Fitting a minibinder to a C-GCAxxG-C-C family protein

Where a helix gives way to a loop, backbone groups are left without their usual hydrogen-bond partners. The site on this C-GCAxxG-C-C family protein from Oscillibacter mixed several such turns with nonpolar and charged side chains, so a binder faced the problem of covering greasy surface without stranding polar atoms. All structures here were predicted, and the judgements of binding were computed from them rather than measured.

The target sequence was: MTRAEKADVLRRRDYNCAQCVLAAFGDLTGLPEETALAIAGGLGGGIGGSQAEACGALSGAVLALSLLYPHTGENDLAAKRLVYERAAELRRRFAERFGCVRCGELLARPPAPADRQAADRLQSRRICAVFIVEAVALLEGLLREEGLCP

The starting binder, 90 residues long, was: DVAETRVKIARTMLRRLREAARAGDVEEFRRKAELYLYQAKLYVRLLRRAVAAEPSPENRRRLRELERIYRRLKRIARRFFREHPHAASQ

Structure prediction before any mutation:
């Protein structure tokens, strides 16, 4: 089962976008599924369903990325820079792919025909299913470029 | 199995750092060396903790391999920066 398929299985079980994406990377992060779901629970719907802030799929990918480029040492400026650079790049790719990053803006736009078709293939009336799968793919691509994803 | 996945990633990091050294791109080498030394050190630390908490022959073997890869990454970085002293100051 691919990470995108795992994220989509979780989506079908009514977990939010951030939960789906973070939990899909357990094989790389070592984060237990229950812990991933608990940590990411409030980030869905642009934080607490407000739609005001970052897409949950992007937020979940940033959480996974943070575990893969960890900054846990006091005054570790190199670790801080590394995770910031990678998170900023992931955000940039997400924005390039979808035109924006905020939940409400993403949902207010009519979906591109290709994205509607992708949601249909995922058997989802909600375009968020596409954001989930694409956030997984974007993070995998970034990690593979660095040699950090098999 | 996270430990096995990290061993595979460490092998890839070693191969790619050697490739970067041969290519001679100082900025790219510096970037990869910084990343890979950090990641390898982390993997060793995490597996040491896991082995201490629940020893197994399989994970002890994996730990020895990760430690060997980390030492090799350090040697590659030291040699490269010796051959390119200006790069070590950046």
């Amino acid at each position: 089962m691919t990470r995108a398929e795992k994220a989509d299985v979780l989506r079908r079980r009514d977990y939010n976008c951030a939960q789906c994406v973070l939990a899909a990377f357990g094989d790389l992060t070592g984060l237990p599924e229950e812990t991933a779901l608990a940590i990411a629970g409030g980030l869905g719907g642009g934080i607490g369903g407000s739609q005001a802030e970052a897409c949950g799929a992007l937020s979940g990918a940033v959480l996974a990325l943070s575990l893969l480029y960890p900054h846990t040492g006091e005054n570790d400026l190199a670790a801080k820079r590394l995770v910031y650079e990678r998170a900023a790049e992931l955000r940039r790719r997400f924005a390039e792919r979808f035109g924006c990053v905020r939940c409400g803006e993403l949902l207010a736009r009519p979906p591109a025909p290709a994205d509607r078709q992708a949601a249909d293939r995922l058997q989802s009336r909600r375009i968020c299913a596409v954001f989930i799968v694409e956030a997984v793919a974007l993070l995998e691509g970034l990690l593979r470029e660095e040699g950090l994803c098999p | 199995d996270v430990a096995e996945t990290r061993v595979k990633i460490a092998r890839t990091m070693l191969r790619r750092l050697r490739e970067a050294a041969r290519a001679g791109d100082v900025e790219e080498f510096r970037r990869k060396a910084e990343l890979y030394l950090y990641q390898a050190k982390l993997y060793v630390r995490l597996l040491r903790r896991a082995v201490a908490a629940e020893p197994s022959p399989e994970n002890r073997r994996r730990l020895r391999e990760l430690e060997r890869i980390y030492r090799r990454l350090k040697r590659i970085a030291r040699r490269f920066f010796r051959e390119h002293p200006h790069a070590a100051s950046q």

This binder met the target with its first two helices and served as the initial baseline, the best design so far. Each swap below was made in the binder.

The first design combined R6A and I9Q in helix 1. Arg6 had hydrogen-bonded to the backbone of target Thr29, while Ile9 lay against target Leu148 and Pro150. The pair ranked far lower, and no reliable pose emerged. Losing either the hydrogen bond or the nonpolar contact could have been responsible.

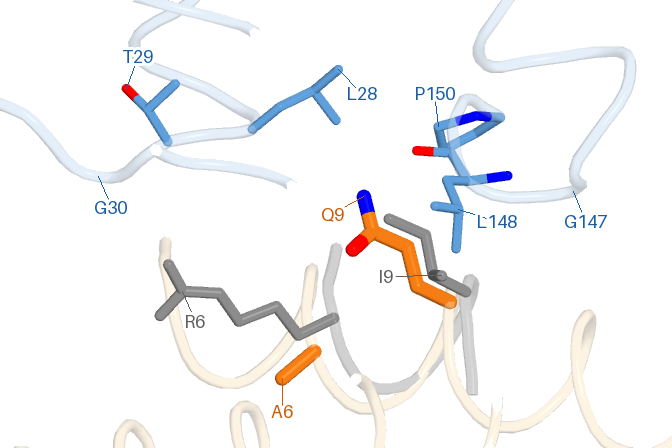
R6A and I9Q, overlaid on the earlier pose near Thr29, Leu148 and Pro150, with old side chains gray, new ones orange and target residues blue. Throughout, dashed lines are the polar contacts of just the one model drawn; the text follows the consensus of the predictions, so the two can differ.

L35Q replaced a helix 2 leucine that touched target Tyr69, Glu146 and Leu148. The ranking hardly moved, and leucine stayed. Glutamine still met Tyr69 and Leu148 and added a hydrogen bond to the target's Leu68 backbone, perhaps offsetting the cost of a more polar side chain.

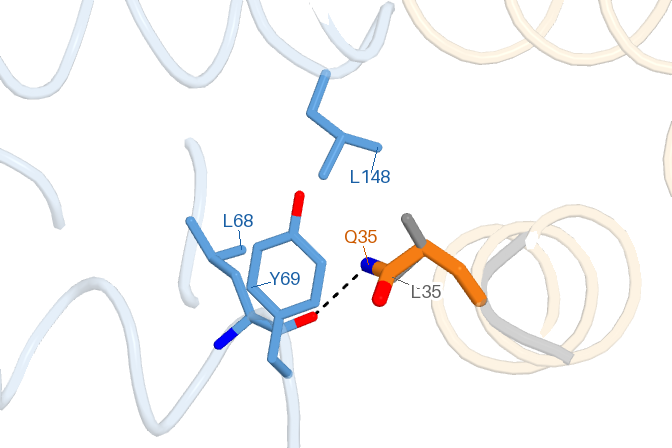
L35Q near target Leu68, Tyr69 and Leu148, with the old binder overlaid on the new pose.

R31H changed a helix 2 arginine that formed a salt bridge with target Glu146. It was predicted to diminish binding and was dropped. Histidine, shorter and mostly uncharged, made a hydrogen bond to Glu146 instead, though that alone need not explain the decline.

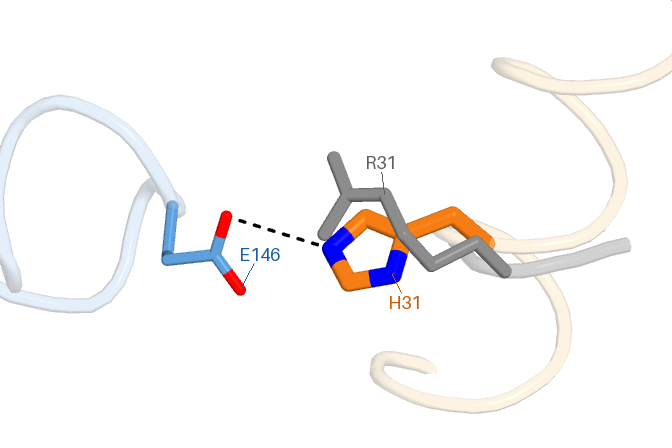
R31H beside target Glu146.

A40G removed a methyl group from helix 2, at a position with no lasting target contact. This design was superior by the score and became the baseline. Glycine made no contact either, and the binder's Arg31 lost its salt bridge, so the contacts did not explain the gain.

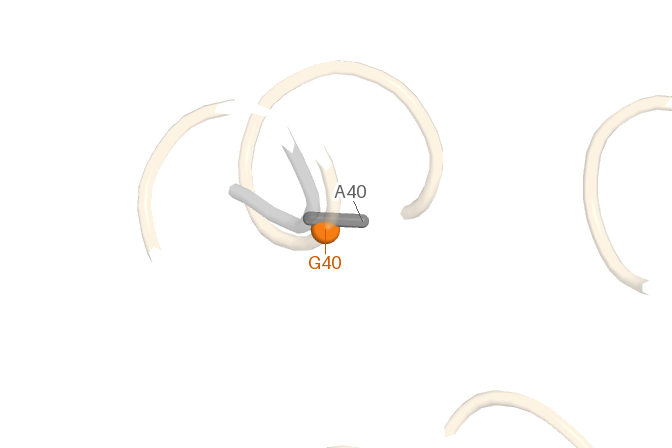
A40G, with no target residue near enough to draw.

R6Q altered the arginine that now hydrogen-bonded to the backbones of target Leu28 and Thr29. The swap was predicted to destabilize the complex severely, leaving no trustworthy pose. Glutamine can donate hydrogen bonds, but probably lacked the reach or charge for this spot.

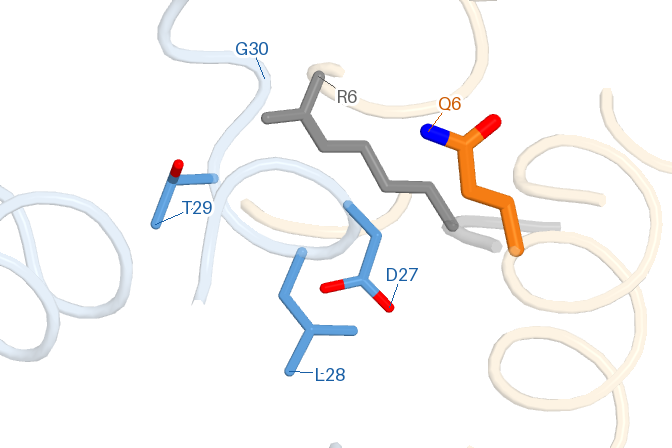
R6Q near target Asp27, Leu28, Thr29 and Gly30.

R16H replaced a helix 1 arginine that hydrogen-bonded to the backbones of target Arg144 and Glu145 and rested on Gly147. It ranked far worse, with no dependable placement. The end of a helix exposes partially negative carbonyl oxygens, which arginine's long, positive side chain likely served better than histidine could.

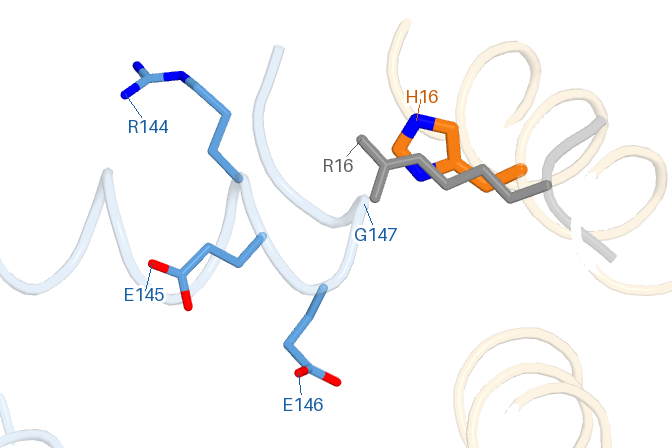
R16H beside target Arg144, Glu145, Glu146 and Gly147.

K8E and L42H came together. Lys8, in helix 1, had no regular target partner, and Leu42, in helix 2, sat against target Pro70. The pair was predicted to boost binding, and both joined A40G in the baseline. Glu8 grazed target Pro150 and His42 kept the Pro70 contact. Ring-against-ring packing or the altered charge may have helped, but neither swap could be credited alone.

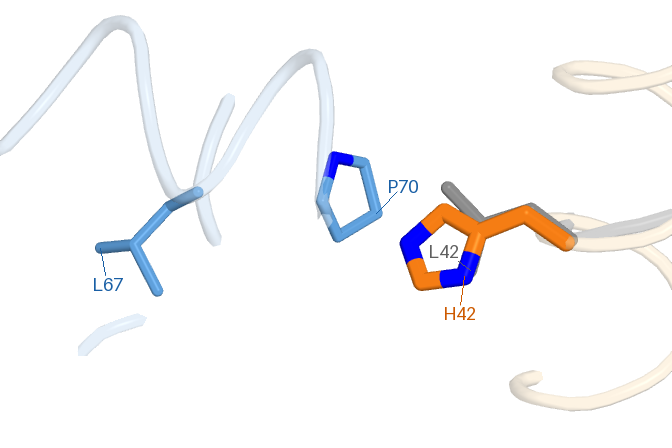
L42H near target Leu67 and Pro70.

R16N put a short amide in place of the arginine bonded to the target's Arg144 and Glu145 backbones. The design was inferior by the score. Asparagine only brushed target Glu146 and Gly147, while the binder's Thr5 lost a contact with Pro150 and Arg6 its bond to Leu28. Like histidine, it presumably could not bridge to the helix end.

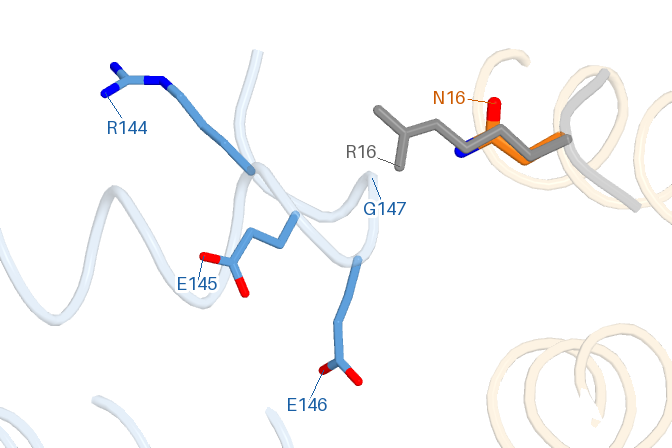
R16N near target Arg144, Glu145, Glu146 and Gly147.

E8D shortened the glutamate that skimmed target Pro150. Predicted binding was essentially unchanged, and Glu8 was retained. Aspartate made no persistent contact, suggesting that the light touch mattered little.

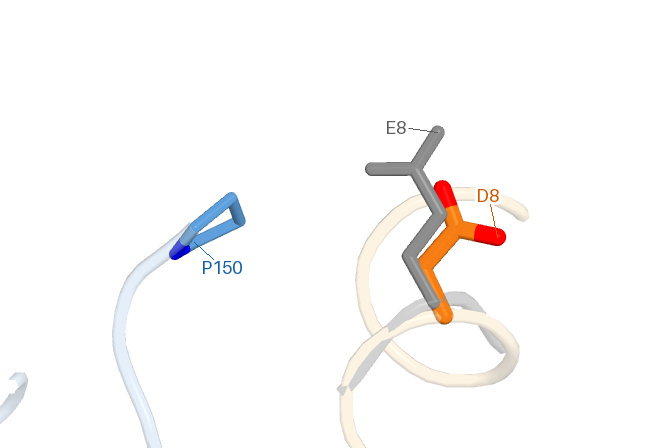
E8D beside target Pro150.

Y38H exchanged a helix 2 tyrosine that hydrogen-bonded to the backbone of target Pro70 and leaned on Pro70, Ala79 and Leu82. It was predicted to stabilize the complex and entered the baseline. Histidine kept the hydrogen bond and the contacts with Ala79 and Leu82, although the binder's Arg6 lost its bond to Leu28. The smaller ring may have fitted more comfortably while still offering a donor.

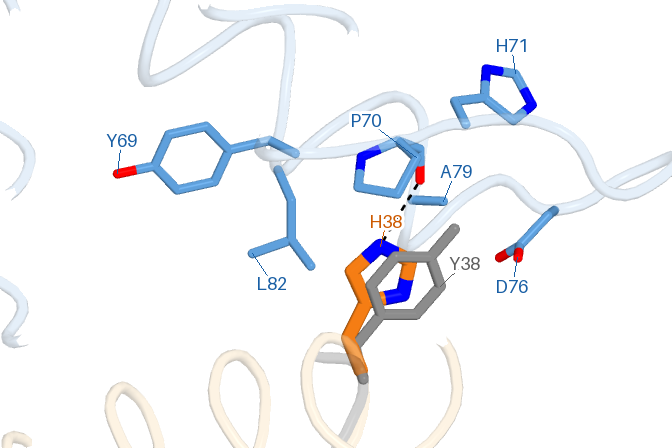
Y38H among target Tyr69, Pro70, Ala79 and Leu82.

E27K and R31K both fell in helix 2. Glu27 had no stable target contact, while Arg31 was again paired with target Glu146 but also lay near the like charge of target Arg86. The design ranked about level and was not adopted. Neither lysine found a steady partner. Lost attraction and relieved repulsion may have cancelled, but the salt bridge seemed dispensable, leaving the earlier histidine result unexplained.

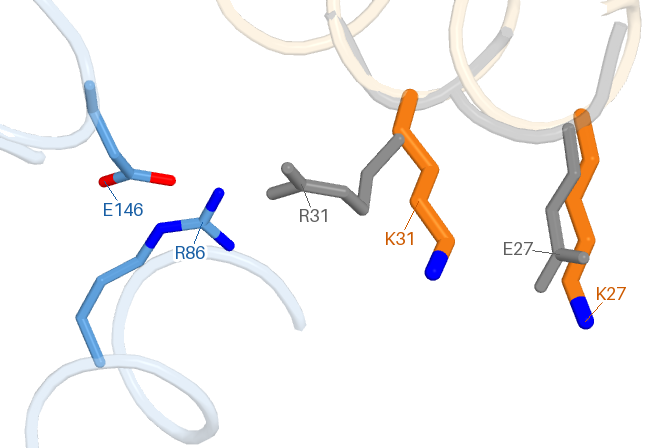
E27K and R31K, shown with target Arg86 and Glu146.

I9W enlarged the side chain resting on target Leu148 and Pro150. Predicted binding diminished sharply, and the binder had no convincing pose. Tryptophan was probably too bulky. Glutamine had also fared poorly here, albeit alongside R6A, consistent with a preference for a compact nonpolar residue.

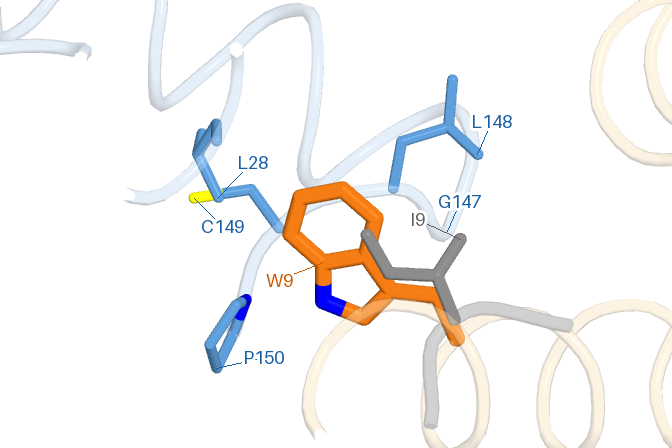
I9W near target Leu28, Leu148 and Pro150.

T12N was paired with F81Y. Thr12, in helix 1, touched target Gly147, and Phe81, in helix 3, had no consistent target contact. The score gave the pair no clear edge, so the baseline stood. Asn12 hydrogen-bonded to the Gly147 backbone, and Tyr81 still had no partner. The new bond may simply have replaced one made with water.

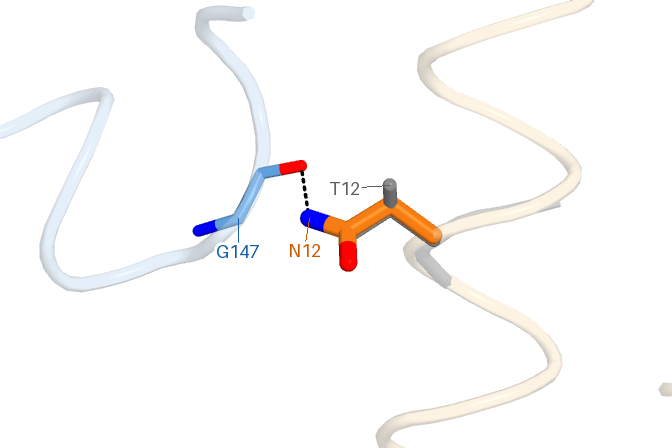
T12N beside target Gly147.

H38L replaced the histidine that bonded to the target's Pro70 backbone and touched Ala79 and Leu82. This design ranked lower. Leucine settled against target Ala78 instead, and the binder's Glu34 lost contact with Leu82. Despite new contacts elsewhere, the likely cost was the hydrogen bond that both tyrosine and histidine had supplied.

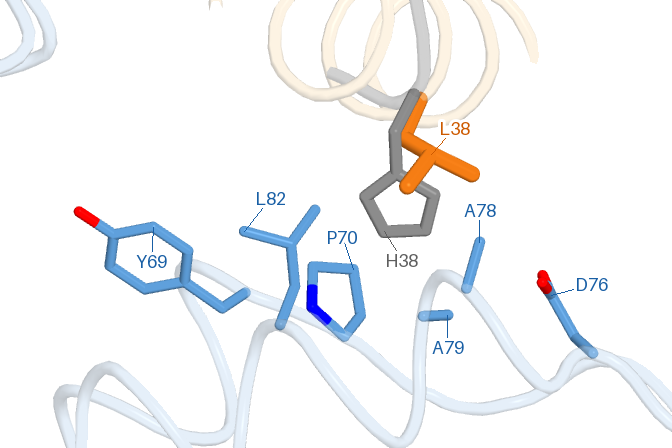
H38L among target Pro70, Ala78, Ala79 and Leu82.

E34S and H38V changed neighboring turns of helix 2. Glu34 had formed a salt bridge with target Arg81 and touched Leu82, while His38 engaged Pro70, Ala79 and Leu82. Together they were predicted to destabilize the complex greatly. Serine made no lasting contact, and valine scarcely reached Leu82. Both were probably too short, though their shares of the loss could not be separated.

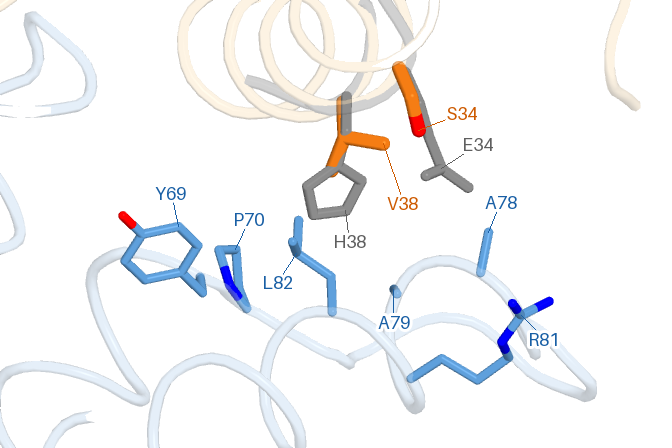
E34S and H38V near target Pro70, Ala79, Arg81 and Leu82.

Another design joined T12N with Q39A. Thr12 rested on target Gly147, and Gln39, in helix 2, hydrogen-bonded to the target's Leu68 backbone and touched Leu148. The result ranked worse than the baseline. Asn12 again bonded to Gly147, whereas alanine only grazed Tyr69 and Leu148. Since T12N had appeared in a neutral design, losing the glutamine's bond and packing was the likelier cause.

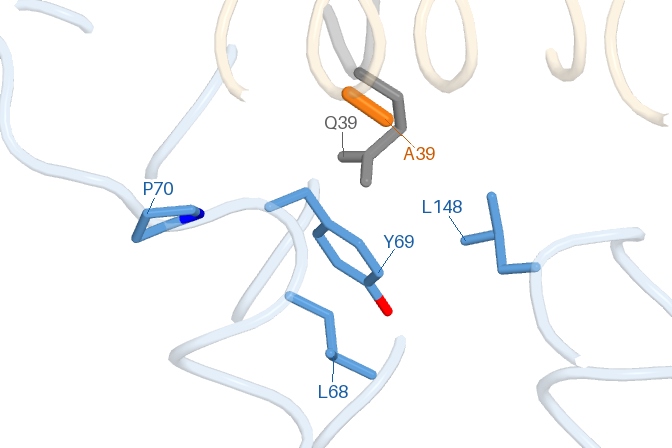
Q39A near target Leu68, Tyr69, Pro70 and Leu148.

E8M and E34R replaced two glutamates, the first lightly touching target Pro150 and the second engaging target Arg81 and Leu82. By the score, this pair was inferior. Met8 still skimmed Pro150, but Arg34 held no target contact. Placing a positive charge opposite Arg81 plausibly did the harm, although the swaps were not tested separately.

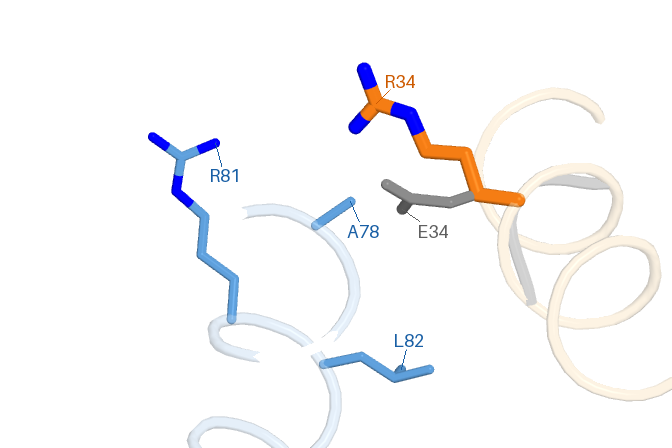
E34R near target Ala78, Arg81 and Leu82.

The best design overall carried K8E, Y38H, A40G and L42H. It ranked far higher than the starting binder, and its interface was predicted with confidence.

Its sequence was: DVAETRVEIARTMLRRLREAARAGDVEEFRRKAELYLHQGKHYVRLLRRAVAAEPSPENRRRLRELERIYRRLKRIARRFFREHPHAASQ

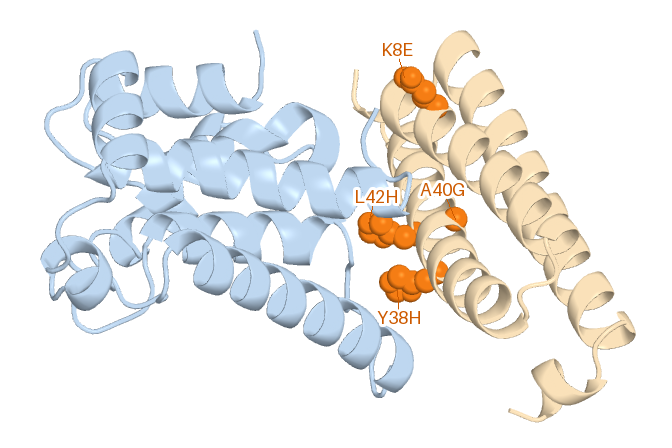
The final complex, with the target pale blue, the binder pale orange and side chains that differ from the start as orange spheres.

The predictions favored a binder that reaches the target's exposed backbone with well-fitted hydrogen-bond donors. On helix 1, that meant Arg6 for target Thr29 and Arg16 for target Arg144 and Glu145, with compact, nonpolar Ile9 against Leu148 and Pro150. On helix 2, it meant His38 for target Pro70 and, less certainly, Gln39 for Leu68 and acidic Glu34 opposite Arg81. Gly40 and the Glu8 and His42 pair were favored for unclear reasons, while positions 12 and 35 tolerated polar amides.

The changes to avoid, according to these predictions, were shorter replacements for Arg6 or Arg16, a bulky ring at position 9, histidine at 31, an aliphatic side chain at 38 and, probably, alanine at 39 or loss of the negative charge at 34.